The starting design was a 66-residue minibinder that lay with two helices against TsaE, a tRNA threonylcarbamoyladenosine biosynthesis protein from Actinomycetota. Every structure and outcome described here was predicted by a model, not measured in an experiment.

Target sequence: MILRETGVDLERLEEIGRRLAQVLRPGDVVLLFGPLGAGKTTLIRVVARALGVTDTVRSPSFTIANIYSGAVTVNHLDLYRLEGIEAEDALALEEYLTADAVVLIEWPEAGRDRLEEPTFEIHLEHESLQTRSVRVEAGSEAGAARWAAADPGEGGL

Starting binder: MTPLEKMFEELLAAKLAVNAFDEDTYDARDKGLITKKQFKENEAYGDYQGIILKKKRDEYKELNRQ

Computed backbone of the complex, before any changes:
């Protein structure tokens, strides 16, 4: 575990997203766990914007993926609908796990068997109407080292 | 459609509606169309809807496990 914070408001969540963007590289896969409204898409917007995406960032609705062009390709997946859908959509999932993209996945549970070693896992849980808890885990020593080297800001959290 | 399939479709529709509300709120903020106060109120509404839907999704997952 490389980050655990409570009392995280929107401003702090955006700071966490910017730190994540500093450490992400093409080929990285990030899983975002948590309920609706906990901040998953907010983190993805911050990360995508920091990676040079100028498109409107929205969760996929009719497909499992939106693809954005920035300084690197960003593949934004939402696997929520796979809980009610057969394995054929899971095969399409692997098409988005490319070495030239940063892959950001909301609702990864239904595709978890295909996502065994993500670069980072992010867990969000509601605390109040204005705060959540945030937990970040690295799936590799390289990911953990990159996170540790990123500047968290001076003077505190 | 089975009752379980109907429950999932209702959950999916609700999830998509709350996502759209949240996305519209961020777009409105970026365009300067709502105040900071309205943005925080919309965010709180979205968070509240998320809590309700989490409970319903947990119920669906338990029923679907059987």

The binder's first helix ran from target Tyr80 and Arg81, past the target loop carrying Leu36, to a basic patch formed by target Arg45, Arg49 and Arg58. Its second helix returned past target Leu10, His126 and Pro35. Each variant was built on the best design so far and compared with it, and edits were carried forward only when predicted binding improved.

## Variant 1: Glu43 to Leu

Glu43, on the binder's second helix, only grazed target Leu10 and Arg132. With leucine there, predicted binding was essentially unchanged. The new side chain just brushed target Leu10, probably too lightly for its hydrophobicity to matter.

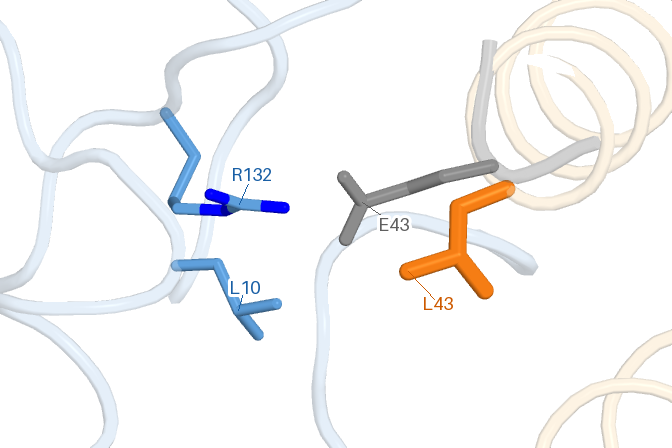
Glu43 to Leu, with the old side chain in gray, the new in orange, and target Leu10 and Arg132 in blue. These views use one predicted model apiece and draw its polar contacts as dashes; only those that persist from model to model count as bonds in the text.

## Variant 2: Lys15 to Asn, Asn64 to Lys

Binder Lys15 lay against target Leu36, Tyr80 and Trp107 and formed a salt bridge with Asp78, while binder Asn64 hardly reached target Glu83. The pair was predicted to destabilize the complex severely. No reliable pose emerged. Losing lysine's reach and charge at position 15 seemed the likelier cause, though neither edit was tried alone.

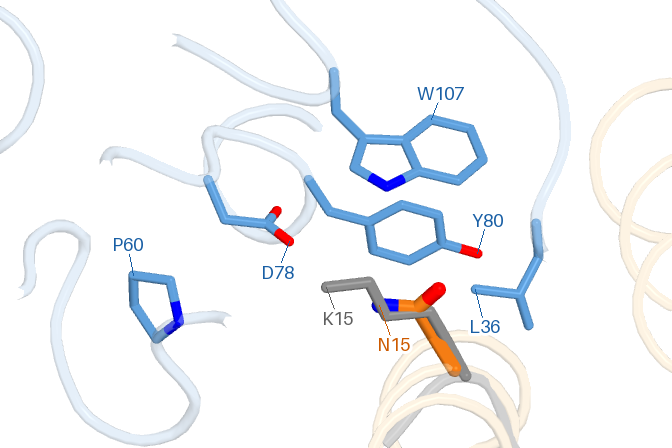
Lys15 to Asn, overlaid on the earlier pose near target Leu36, Asp78, Tyr80 and Trp107.

## Variant 3: Arg57 to Trp

Binder Arg57 rested on target Tyr80 and Trp107 and made salt bridges with target Glu83 and Glu109. Tryptophan made the modelled interaction much weaker. The binder could not be placed with confidence; perhaps the broad, rigid ring did not fit where a flexible chain had.

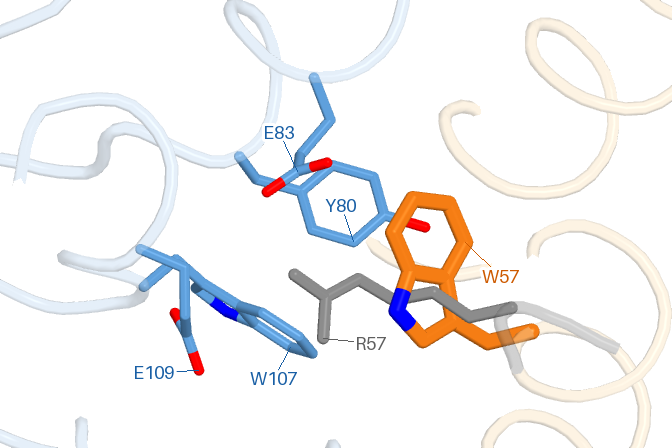
Arg57 to Trp among target Tyr80, Glu83, Trp107 and Glu109.

## Variant 4: Phe8 to Tyr, Leu11 to Glu

Binder Phe8 covered target Tyr80, Arg81, Glu83 and Gly84, and binder Leu11 skimmed the same tyrosine. Predicted binding was sharply reduced, leaving the pose uncertain. Both edits added polar groups, which are costly to remove from water, and either could have been responsible.

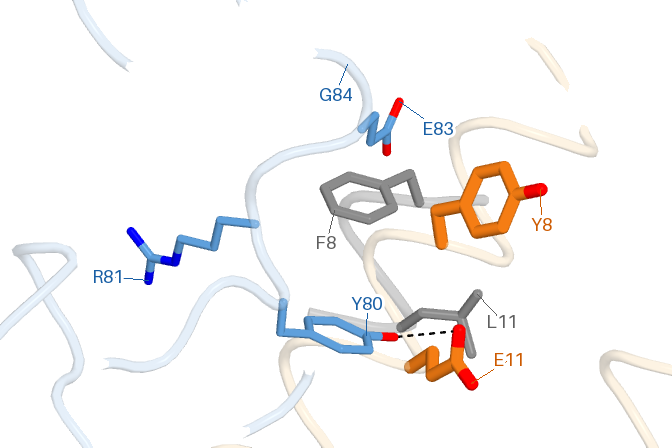
Phe8 to Tyr and Leu11 to Glu beside target Tyr80, Arg81, Glu83 and Gly84.

## Variant 5: Asp24 to Pro, Lys54 to Glu

Binder Asp24 formed a salt bridge with target Arg58, and binder Lys54 leaned on target Pro35. This variant was predicted to bind far more weakly and had no dependable pose. Proline may have distorted the first helix, but the lost bridge or the reversed charge could also have mattered.

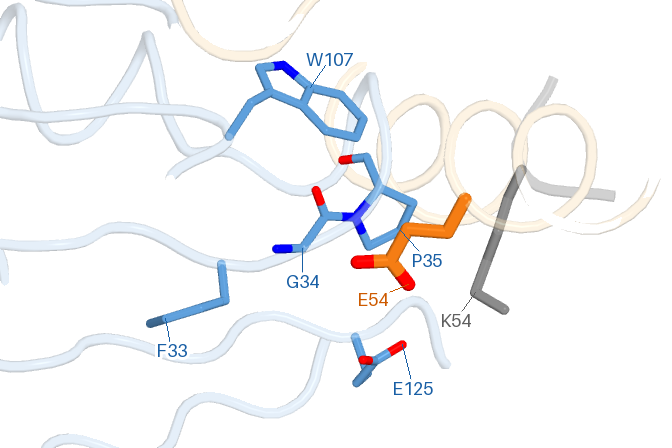
Lys54 to Glu, overlaid on the earlier pose near target Pro35, Trp107 and Glu125.

## Variant 6: Glu23 to Leu

Binder Glu23 lay along target Arg58, paired with its charge, and hydrogen-bonded to the backbone of target Ser59. Predicted binding was reduced. Leucine touched target Thr41 and Arg58 but could make neither polar interaction. A new hydrogen bond from binder Asn19 to target Ser59 and a salt bridge from binder Asp30 to target Arg45 apparently did not compensate.

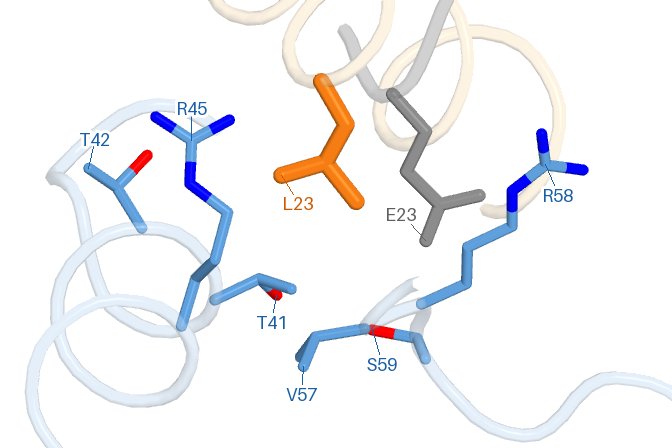
Glu23 to Leu near target Thr41, Arg45, Arg58 and Ser59.

## Variant 7: Leu11 to Val, Glu43 to Lys

Both binder residues were peripheral, Leu11 near target Tyr80 and Glu43 near target Leu10 and Arg132. The modelled interaction became much weaker, with no trustworthy pose. Such faint contacts did not explain the loss. Valine's low helix propensity and repulsion between lysine and target Arg132 were both possibilities.

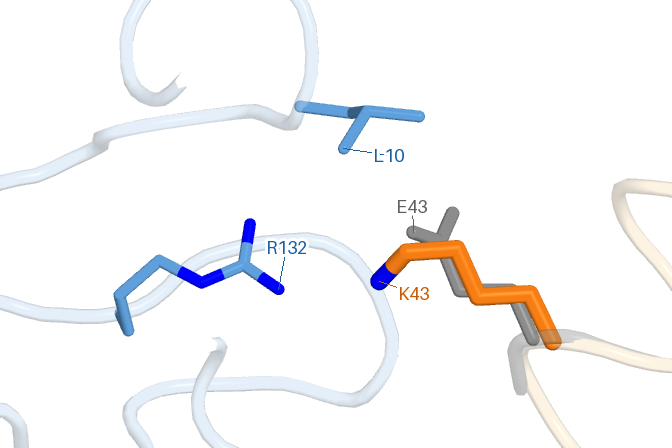
Glu43 to Lys, overlaid on the earlier pose beside target Leu10 and Arg132.

## Variant 8: Glu23 to Asp

This edit shortened the binder acid that engaged target Arg58 and the Ser59 backbone. It was predicted to stabilize the complex and was carried forward. Asp23 kept the packing and the backbone hydrogen bond but formed its salt bridge with target Arg45, while binder Asn19 settled against target Ser59. The shorter chain probably placed its charge better between the arginines.

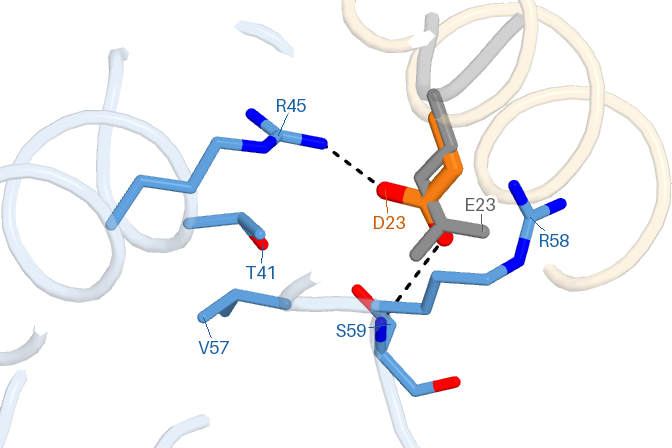
Glu23 to Asp near target Arg45, Arg58 and Ser59.

## Variant 9: Asp22 to Trp

Binder Asp22, on the first helix, had no lasting contact with the target. Replacing it greatly reduced predicted binding. Tryptophan pressed on target Gly37, and binder Asp23 gained a salt bridge to target Arg58. The ring may have crowded the glycine's loop, or removing an acid near the basic patch may have been costly.

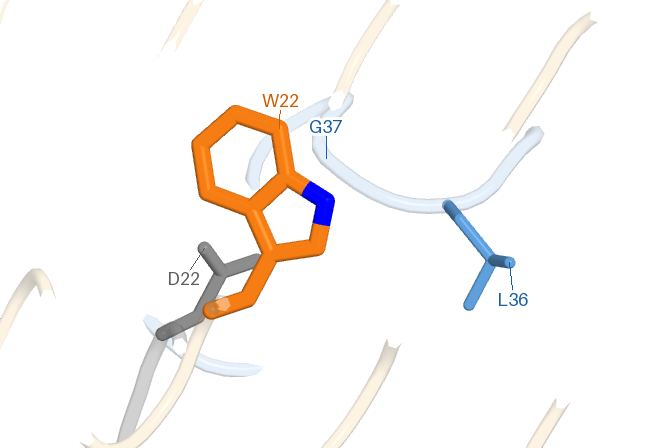
Asp22 to Trp beside target Leu36 and Gly37.

## Variant 10: Val18 to Ile

Binder Val18 sat against target Leu36. With isoleucine, the modelled interaction stayed about as strong. The contact persisted, and binder Ala44 met target Leu129. There seemed to be room for an extra carbon but little benefit from it.

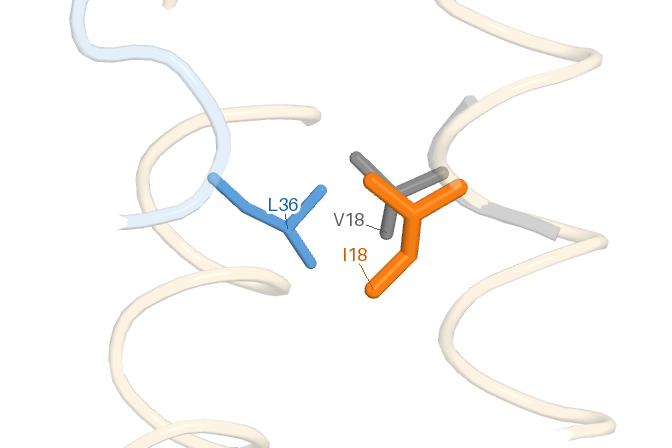
Val18 to Ile beside target Leu36.

## Variant 11: Asp23 to Gln, Asp24 to Gln

These binder acids formed salt bridges with target Arg45 and Arg58, respectively. Exchanging both for amides was predicted to destabilize the complex greatly. Gln23 lay against target Arg58 and hydrogen-bonded to it, while Gln24 found no steady partner. Binder Leu12 and Asn19 also lost their packing against target Arg81 and Ser59. Lost charge was the likely cause, even though binder Asp22 now paired with target Arg45.

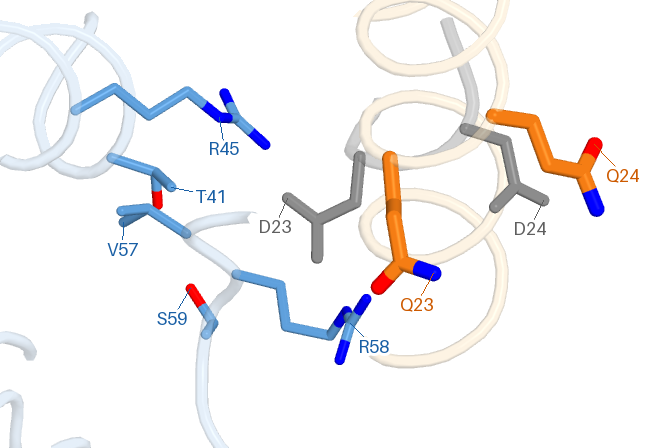
Asp23 to Gln and Asp24 to Gln near target Arg45, Arg58 and Ser59.

## Variant 12: Asp23 to Tyr

Binder Asp23 engaged target Arg45, Arg58 and the Ser59 backbone. The tyrosine variant was predicted to bind much more weakly. Its ring lay on target Thr56 and Arg58 without aspartate's polar bonds. Binder Asp22 picked up target Arg45, but binder Asp24 lost its salt bridge and binder Arg29 approached the like-charged target Arg49. A bulky neutral residue apparently upset the surrounding charge network.

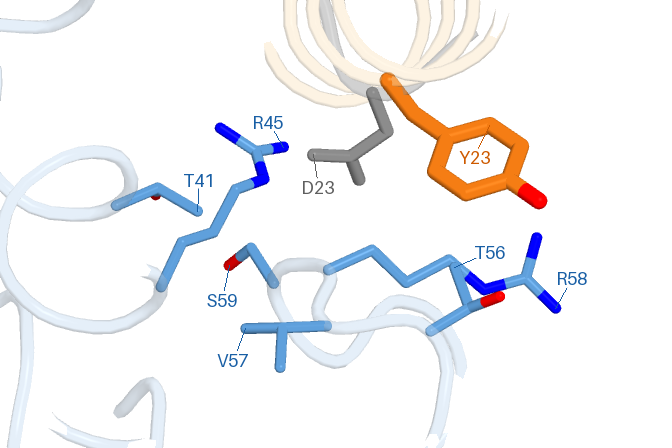
Asp23 to Tyr near target Arg45, Thr56, Arg58 and Ser59.

## Variant 13: Gly46 to Val

Binder Gly46, on the second helix, made no consistent target contact. Valine improved predicted binding and joined Asp23 in the best design so far. It lightly touched target Leu36 and Gly37, and binder Asp47 gained a salt bridge to target Arg132. Replacing flexible glycine may have steadied the helix or filled a small gap.

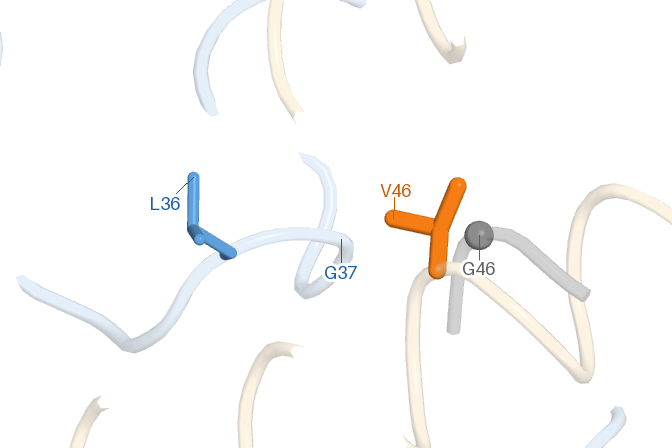
Gly46 to Val beside target Leu36 and Gly37.

## Variant 14: Asp47 to Met, Arg57 to Gln

Binder Asp47 touched target His126 and paired with Arg132; binder Arg57 contacted target Tyr80, Trp107, Glu83 and Glu109. The modelled interaction got stronger, and both edits were kept. Met47 lay across target His126, Leu129 and Arg132, while Gln57 rested on target Tyr80 and hydrogen-bonded to it. Binder Asp22 gained a salt bridge to target Arg45, and binder Glu43 and Tyr48 settled against target Leu10 and Leu129, respectively. Broader packing plausibly outweighed the lost salt bridges, but neither edit could be credited alone.

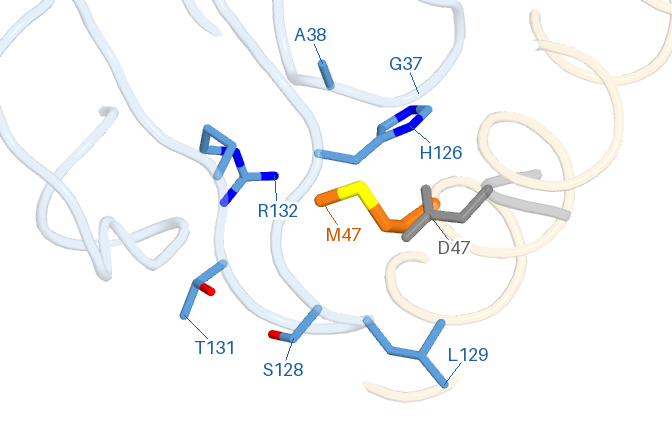
Asp47 to Met among target His126, Leu129 and Arg132.

## Variant 15: Ala20 to Ser

Binder Ala20 only skirted target Arg58. Serine left predicted binding about the same. It touched the arginine just as faintly, and its hydroxyl apparently found no target partner.

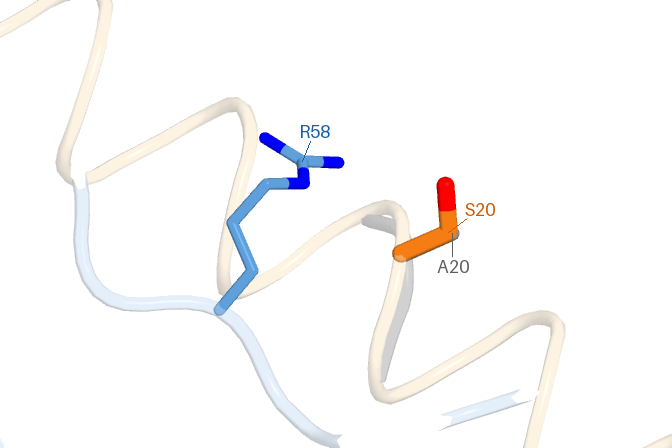
Ala20 to Ser beside target Arg58.

## Variant 16: Leu16 to Tyr

Binder Leu16 rested on Ser61 in a target loop. The variant was predicted to bind about as tightly. Tyrosine kept that contact and added a hydrogen bond to the serine's backbone, which may merely have replaced bonds to water.

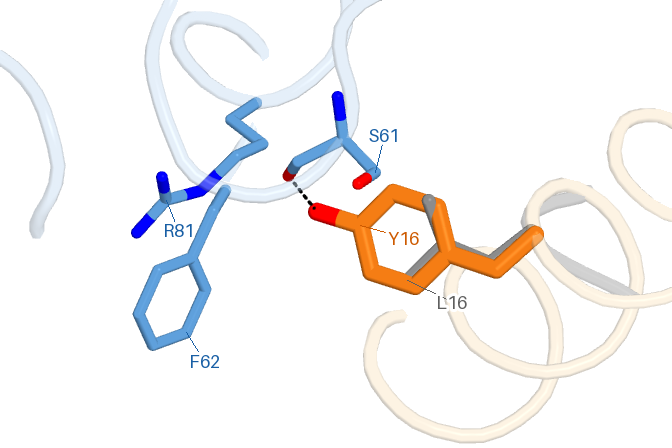
Leu16 to Tyr near target Ser61, Phe62 and Arg81.

## Variant 17: Met47 to Gln

Binder Met47 spanned target His126, Leu129 and Arg132. Predicted binding was effectively unchanged, so methionine stayed. Glutamine packed against target His126 and Leu129, hydrogen-bonding to that histidine and to the backbone of target Ser128, Leu129 and Thr131. Binder Lys54 lost contact with target His126. The polar gains seemed to balance the lost packing.

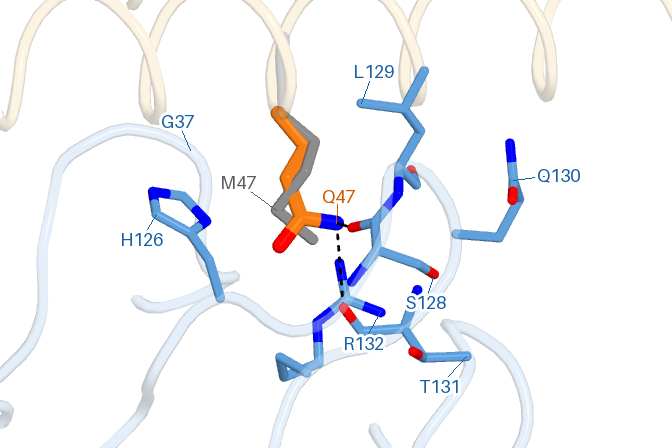
Met47 to Gln among target His126, Ser128, Leu129, Thr131 and Arg132.

## Variant 18: Phe8 to Leu, Glu43 to Pro

Binder Phe8 lay on target Tyr80 and Arg81, and binder Glu43 on target Leu10. Together the edits were predicted to destabilize the complex heavily, and no convincing pose remained. The missing aromatic ring, a proline within the second helix, or both could have accounted for it.

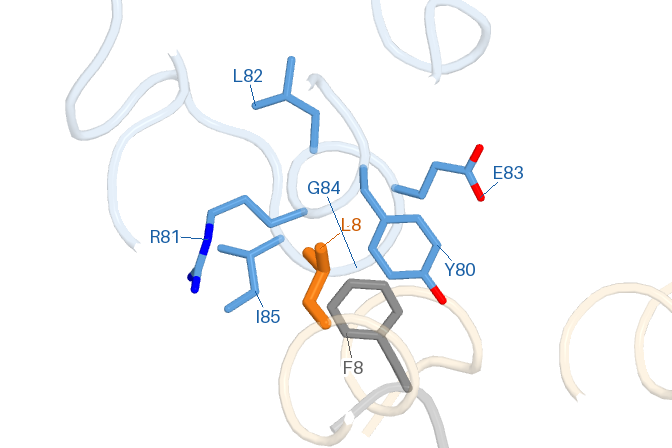
Phe8 to Leu, overlaid on the earlier pose near target Tyr80, Arg81 and Glu83.

## Variant 19: Ala20 to Val, Asp23 to Leu

Binder Ala20 grazed target Arg58, while binder Asp23 held target Arg45, Arg58 and Ser59. The modelled interaction got far weaker. Valine remained marginal, and leucine touched target Thr41 and Arg58 without polar bonds. Target Arg45 traded binder Asp22 and Asp23 for Asp27 and Asp30, and binder Met47 slipped off target Arg132. Variant 6 pointed to leucine as the likelier cause, although valine was never tested alone.

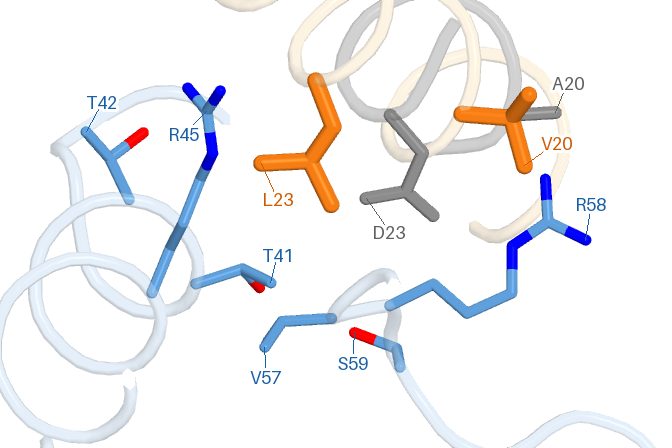
Asp23 to Leu and Ala20 to Val near target Thr41, Arg45, Arg58 and Ser59.

## The final design and what the predictions favor

The best design overall was variant 14, which combined Glu23 to Asp, Gly46 to Val, Asp47 to Met and Arg57 to Gln. It had a confidently modelled interface and was predicted to bind far more tightly than the start.

Final binder: MTPLEKMFEELLAAKLAVNAFDDDTYDARDKGLITKKQFKENEAYVMYQGIILKKKQDEYKELNRQ

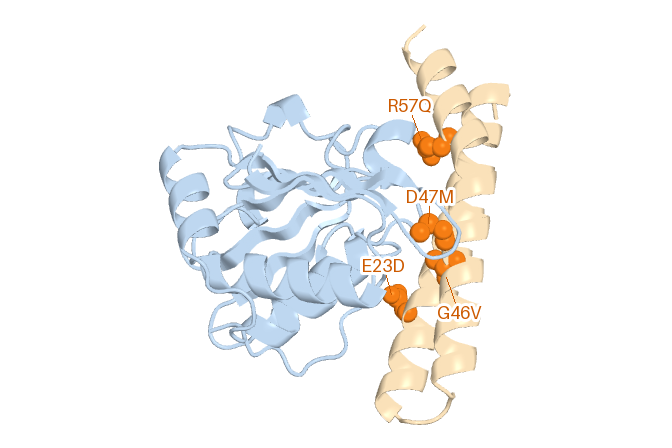
The final complex, with the target in pale blue, the binder in pale orange, and side chains that differ from the start as orange spheres.

On the first helix, the predictions favor acids at binder positions 22 to 24, facing target Arg45 and Arg58. The evidence is clearest at 23, where aspartate surpassed glutamate and every variant with a neutral replacement fared worse. They also favor keeping binder Phe8 against target Tyr80 and Arg81, and binder Lys15 paired with target Asp78, though these were changed only alongside other edits. Binder Leu12, Tyr26, Arg29, Phe39 and Ile51 also contacted the target but were never varied.

On the second helix, the predictions favor valine over glycine at 46, and methionine or glutamine at 47 against target His126 and Leu129, together with glutamine at 57 beside target Tyr80. The single edits at binder positions 16, 18, 20 and 43 were tolerated without predicted gain. The predictions argue against tryptophan at 22 or 57 and, less certainly because the edits came in pairs, against proline within either helix, added polarity at 8 and 11, and charge reversal at 43 or 54.